# A minibinder on the strands of a Corynebacterium dUTP diphosphatase

The binder covered a patch of β-strands and adjoining loops on dUTP diphosphatase from an unclassified Corynebacterium, a surface mixing aromatic, aliphatic and charged side chains. The 69-residue binder met it with four strands and a C-terminal tail. All structures and outcomes here came from computation, and no affinity was measured.

Target sequence: MRITITLDPGALPPRQATPGAAAHDLHALTDATILPGRVAKIHTGVHLGLPDHHHAYILSRSGLASGGVWVANAPGLIDPDYRGEICVLLYNSTNYKYQIAAGDRVAQLQLPRCLHPEFAVVDELDETVRGSRGFGSTGTGQAVTVR

Starting binder: SSMAEARARAKAIAKERGLDFDDYNVNGMRDKDGNFYFFLYKNKDLYLLKLSGDKAELRKLEEIDTDDQ

Each mutant was built on the best design so far, initially the starting binder, and compared with it. Residues are the binder's unless marked as the target's.

## The binder's sheet

The first mutant, Y37->H, was predicted to bind worse. On the second strand, Y37 had rested against target W70, Y91 and S93; with histidine, the complex could not be placed reliably. A smaller, more polar ring probably suited this aromatic patch less well.

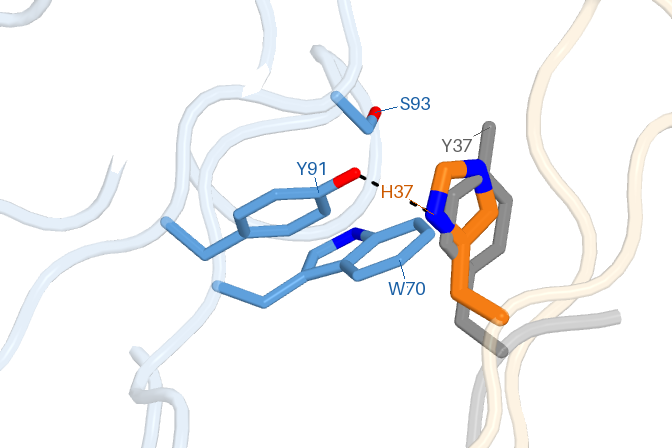
Y37->H beside target W70, Y91 and S93, with the old side chain gray, the new one orange and target residues blue. In every panel, a dashed line is a polar contact in that particular model; the text goes by what most predictions agree on, which may be fewer bonds.

N25->R with M29->E, both on the first strand, gave a predicted gain. N25 had made no lasting contact, whereas the longer arginine hydrogen-bonded to the backbone of target P75. E29 lay against target W70, as methionine had. The new bond was a plausible cause, though neither change was made alone. The pair was kept in the best design so far.

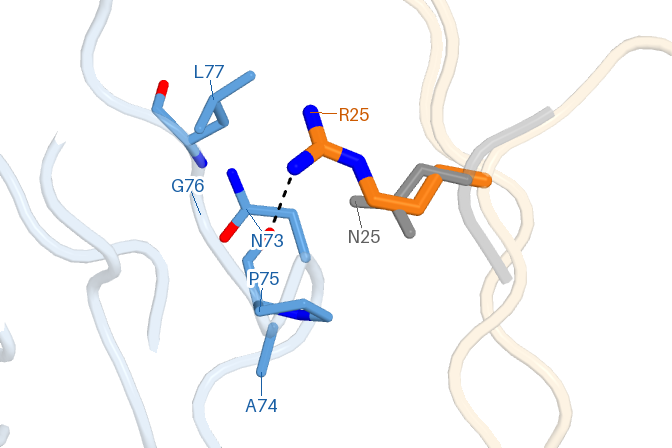
N25->R beside target N73, A74, P75, G76 and L77.

Y41->R brought a predicted loss. This second-strand tyrosine had leaned on target N73, while arginine only brushed target N73 and L89. N27 also lost its hydrogen bond to the backbone of target A72. A flexible, charged chain seemed a poor substitute for the flat ring.

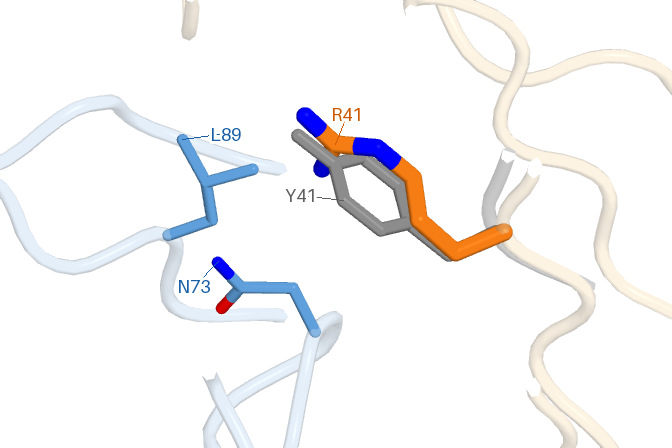
Y41->R beside target N73 and L89.

With R25->A, the binder was predicted to bind worse. Alanine could not supply the hydrogen bond to target P75, and the bond from N27 to target A72 disappeared too. This single change suggested that arginine helped in its own right.

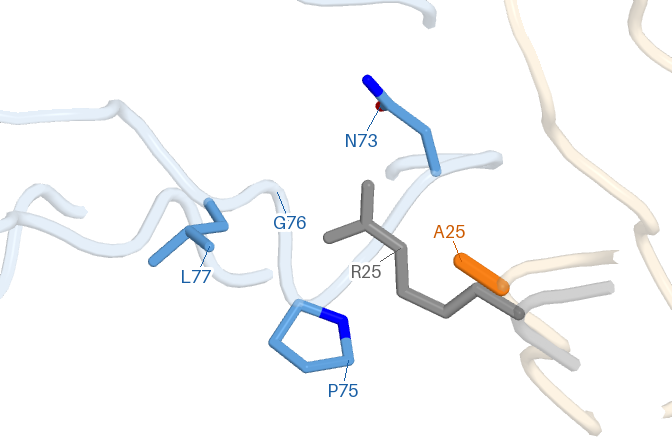
R25->A beside target N73, P75, G76 and L77.

L46->V, on the third strand, caused a large predicted loss. Leucine had nestled against target V39 and A72; valine only grazed target L89. I64 picked up target V39, but N27 lost its bond to target A72. The shorter, β-branched side chain apparently could not fill leucine's place.

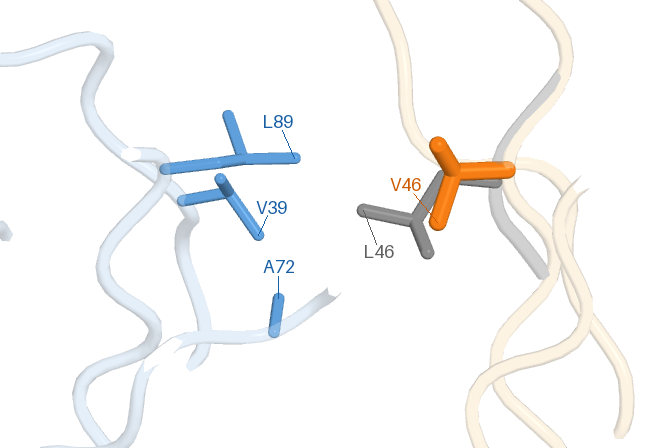
L46->V beside target V39, A72 and L89.

## The tail and its neighbours on the sheet

Two tail changes, E63->Y and D68->V, were together predicted to bind better. E63 had touched target K41, and tyrosine extended the contact to target V39 and L89, hydrophobic side chains well suited to a ring. Position 68 made no lasting contact with either side chain, while D65 gained a hydrogen bond to target H43 and D67 came to rest against it. Tyrosine looked the likelier contributor, but was not isolated. Both changes joined the best design so far.

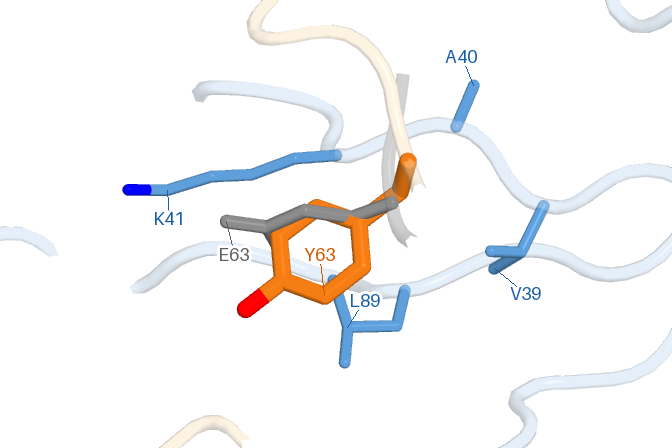
E63->Y beside target V39, A40, K41 and L89.

Y37->F with D65->P left predicted binding about the same, and neither was kept. Phenylalanine preserved the contacts with target W70, Y91 and S93, suggesting that the six-membered ring mattered more than the hydroxyl. Proline gave up the hydrogen bond to target H43, and D67 left that residue too, at no evident net cost.

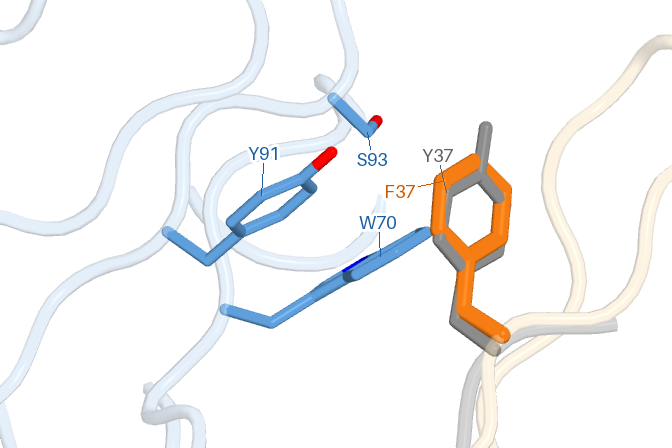
Y37->F beside target W70, Y91 and S93.

A predicted loss followed L61->Q with Y63->N. Glutamine retained leucine's contact with target V39 but not with target Y91, and asparagine held none of tyrosine's partners. The binder shifted: I64 reached target V39, while Y41, L46 and D65 lost target L89, A72 and H43, respectively. Polar amides probably covered this hydrophobic stretch poorly, though the blame could not be divided.

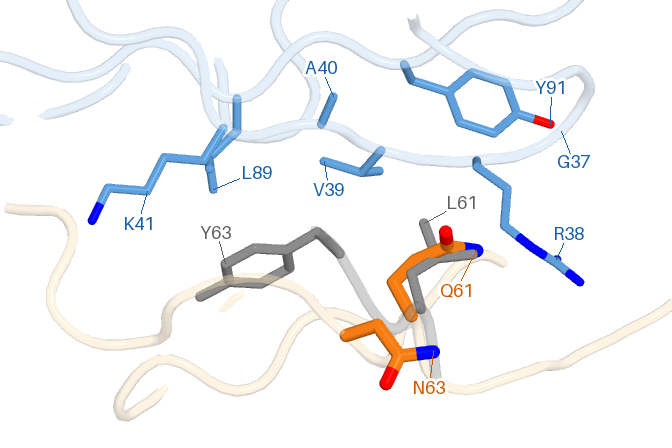
L61->Q and Y63->N beside target G37, R38, V39, A40, K41, L89 and Y91.

The mutant combining Y41->N and Y63->N was predicted to bind worse. N41 still met target N73 but not L89, and N63 again found no stable partner. L46 left target V39 and A72, and N27 lost its bond to target V71. Bonds gained from R25 to the backbone of target N73 and P75, and contact between I64 and target V39, apparently did not make up for removing both rings.

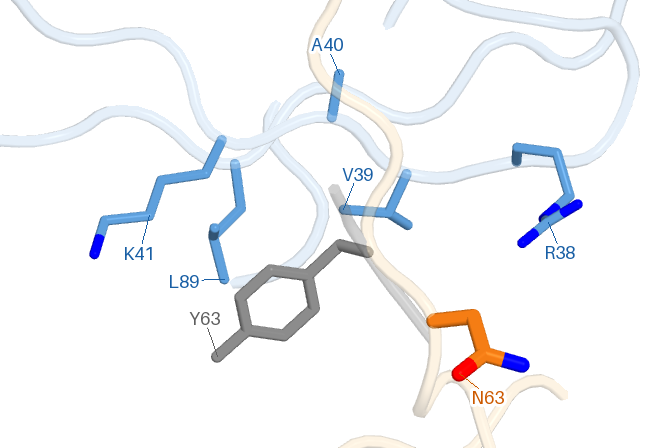
Y63->N beside target R38, V39, A40, K41 and L89.

D67->N made no appreciable difference to predicted binding and was not carried forward. Both side chains lay against target H43, and asparagine removed a negative charge close to target E85. I64 gained a backbone hydrogen bond with target V39, and D65 and T66 settled against target H43 and A32. The contacts did not explain why this brought no benefit.

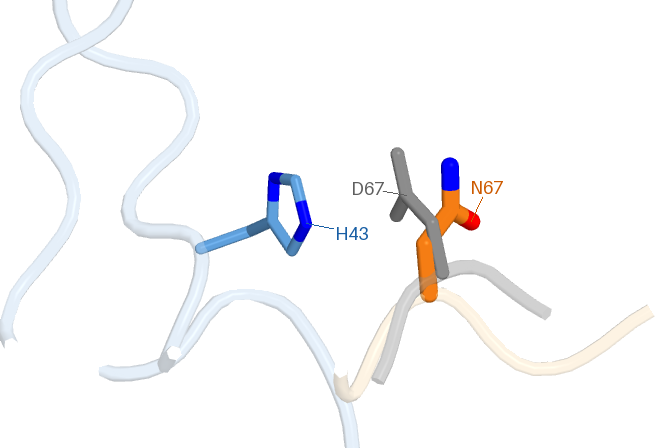
D67->N beside target H43.

L46->I produced a predicted loss. Isoleucine sat against target L89 in place of V39 and A72. It has leucine's size but branches nearer the backbone, as valine does, so shape appeared to matter here as well as hydrophobicity.

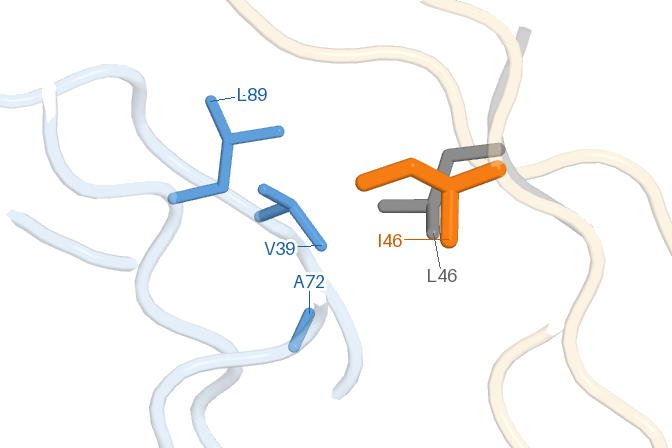
L46->I beside target V39, A72 and L89.

I64->D was predicted to bind better. Isoleucine had only skimmed target V39, A40 and K41. Aspartate settled against target K41, forming a salt bridge and a hydrogen bond involving the backbone. T66 also hydrogen-bonded to that lysine, and Q69 reached target Y82. Pairing opposite charges seemed to outweigh the contacts lost by Y41, Y63 and D65 with target L89, K41 and H43, respectively. This mutant became the best design so far.

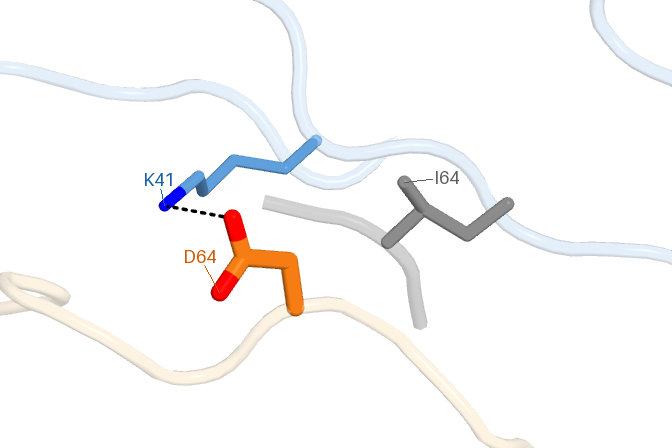
I64->D beside target K41, with the old binder laid onto the new pose.

## The outer strands, tail and aromatic centre

R25->I together with D64->E led to a predicted loss. Isoleucine, whose side chain cannot donate a hydrogen bond, only grazed target P75. Glutamate kept the charge but none of aspartate's interactions with target K41, perhaps because it was too long. Y41 regained target L89, while N27 lost its bond to target A72 and T66 its backbone bond with target K41. Either change could have been responsible.

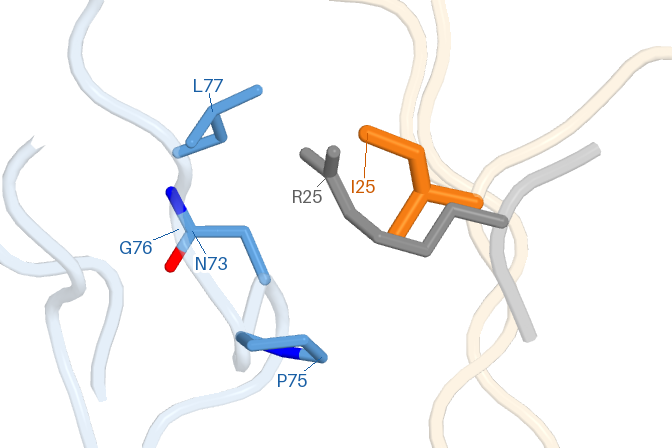
R25->I beside target N73, P75, G76 and L77.

Pairing R25->K with Y63->T was predicted to make binding far worse. Lysine, though still positive, lost the bond to target P75 and merely brushed target L77. Threonine scarcely reached target V39, where tyrosine had covered both V39 and L89. D64 also came away from target K41, hinting that the ring at 63 helped position its neighbour.

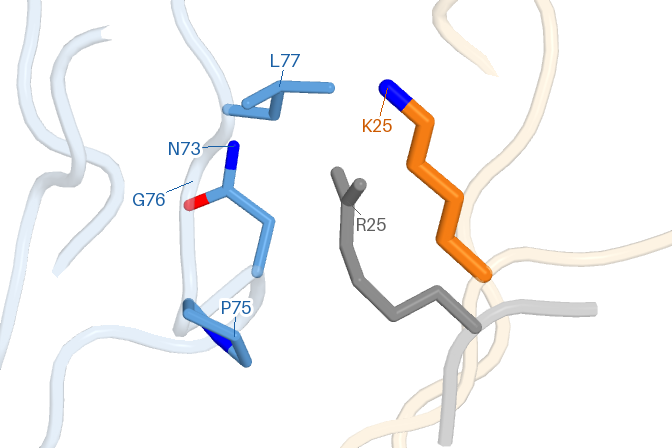
R25->K beside target N73, P75, G76 and L77.

For R59->K with E62->N, the result was a predicted loss. On the fourth strand, R59 had hydrogen-bonded to the backbone of target G37, despite the like charge of target R38 nearby; lysine made only glancing contact with target G37. Position 62 stayed at the fringe of target V39. Losing arginine's longer reach was the likelier cause, though it was not tested alone.

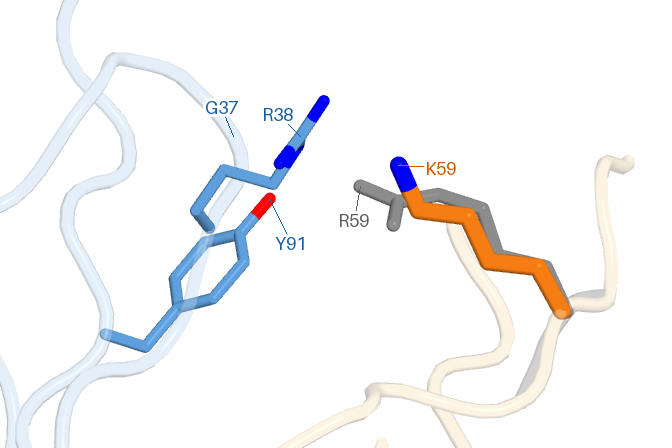
R59->K beside target G37, R38 and Y91.

The T66->P mutant was predicted to bind worse. Threonine's hydrogen bonds with target K41 vanished, as did the interactions of D64 with that lysine. Proline lacks both a hydroxyl and a backbone NH, and its rigid ring may have bent the tail away.

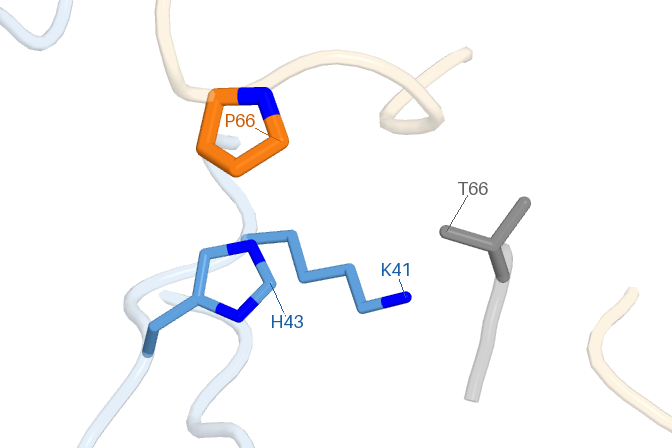
T66->P beside target K41 and H43, with the old binder laid onto the new pose.

F39->R with E62->Q gave a large predicted loss. F39, on the second strand, had fitted against target W70, A72 and Y91, whereas E62 had hardly met target V39. The mutant had no dependable placement, so its contacts could not be read. Putting a charge into the aromatic centre was the more probable culprit.

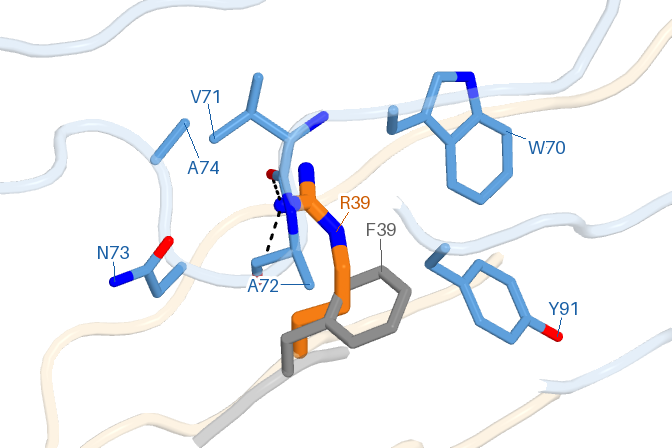
F39->R beside target W70, V71, A72, N73, A74 and Y91.

Y63->M and D64->E were jointly predicted to bind far worse. Methionine kept target L89 but lost V39. Glutamate again failed to engage target K41, and T66 lost its hydrogen bonds there. Retaining hydrophobicity and charge was seemingly not enough without the matching shapes.

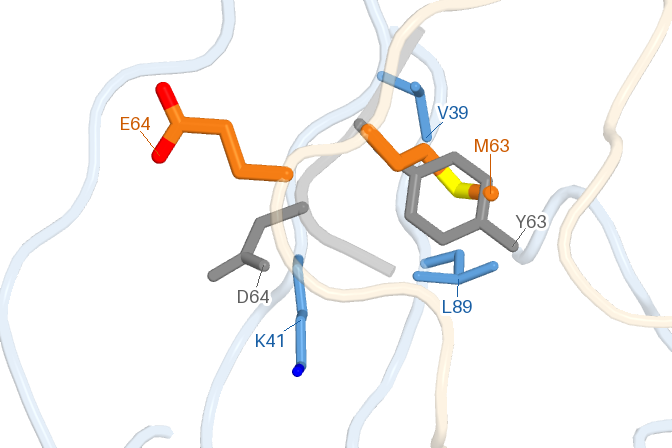
Y63->M and D64->E beside target V39, K41 and L89.

A large predicted loss came from Y41->Q with D64->W. Glutamine kept the contact with target N73 and added a hydrogen bond to it, but bulky, uncharged tryptophan found no lasting partner. T66 let go of target K41, and L46 of target A72. The new bond apparently could not offset the disturbed tail and missing tyrosine ring.

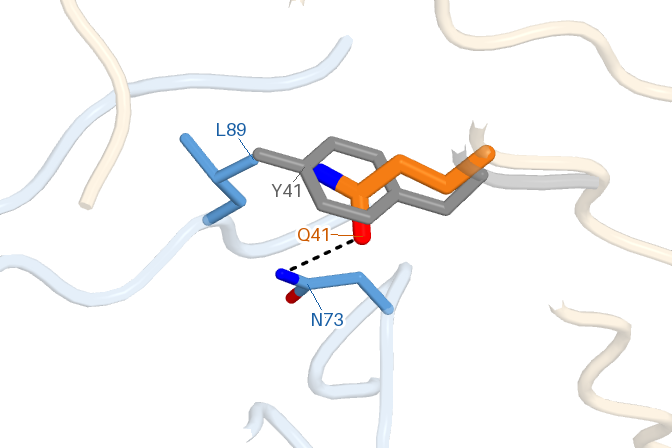
Y41->Q beside target N73 and L89.

## The whole interface

The best design overall carried N25->R, M29->E, E63->Y, I64->D and D68->V. It was predicted to bind far better than the starting binder, and its interface was modelled with confidence.

Final binder: SSMAEARARAKAIAKERGLDFDDYRVNGERDKDGNFYFFLYKNKDLYLLKLSGDKAELRKLEYDDTDVQ

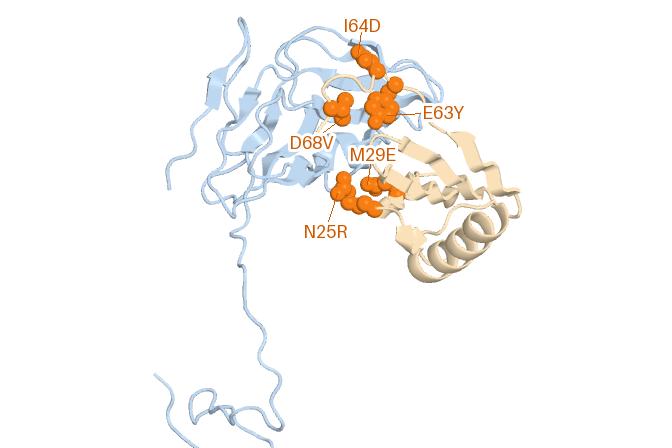
The final complex, with the target pale blue, the binder pale orange and side chains that differ from the start as orange spheres.

The predictions favored an aromatic centre against target W70 and Y91, with phenylalanine at binder position 39 and tyrosine, or apparently phenylalanine, at 37. Around it, they favored Y41 against target N73, L46 against target V39 and A72, L61 against target V39 and Y91, and Y63 across target V39 and L89.

At the edges, they favored arginines at 25 and 59, reaching the backbone of target P75 and G37, while the unchanged N27 bonded to the backbone of target V71 and A72. In the tail, they favored a short acid at 64 and threonine at 66, both holding target K41. Positions 65 and 67 seemed more tolerant.

The predictions argued against histidine at 37, arginine at 41, β-branched residues at 46, alanine at 25 and proline at 66. With less certainty, because the changes came in pairs, they also argued against a charge at 39, polar amides at 41 or 61, non-aromatic residues at 63, longer side chains at 64, and lysine in place of either arginine.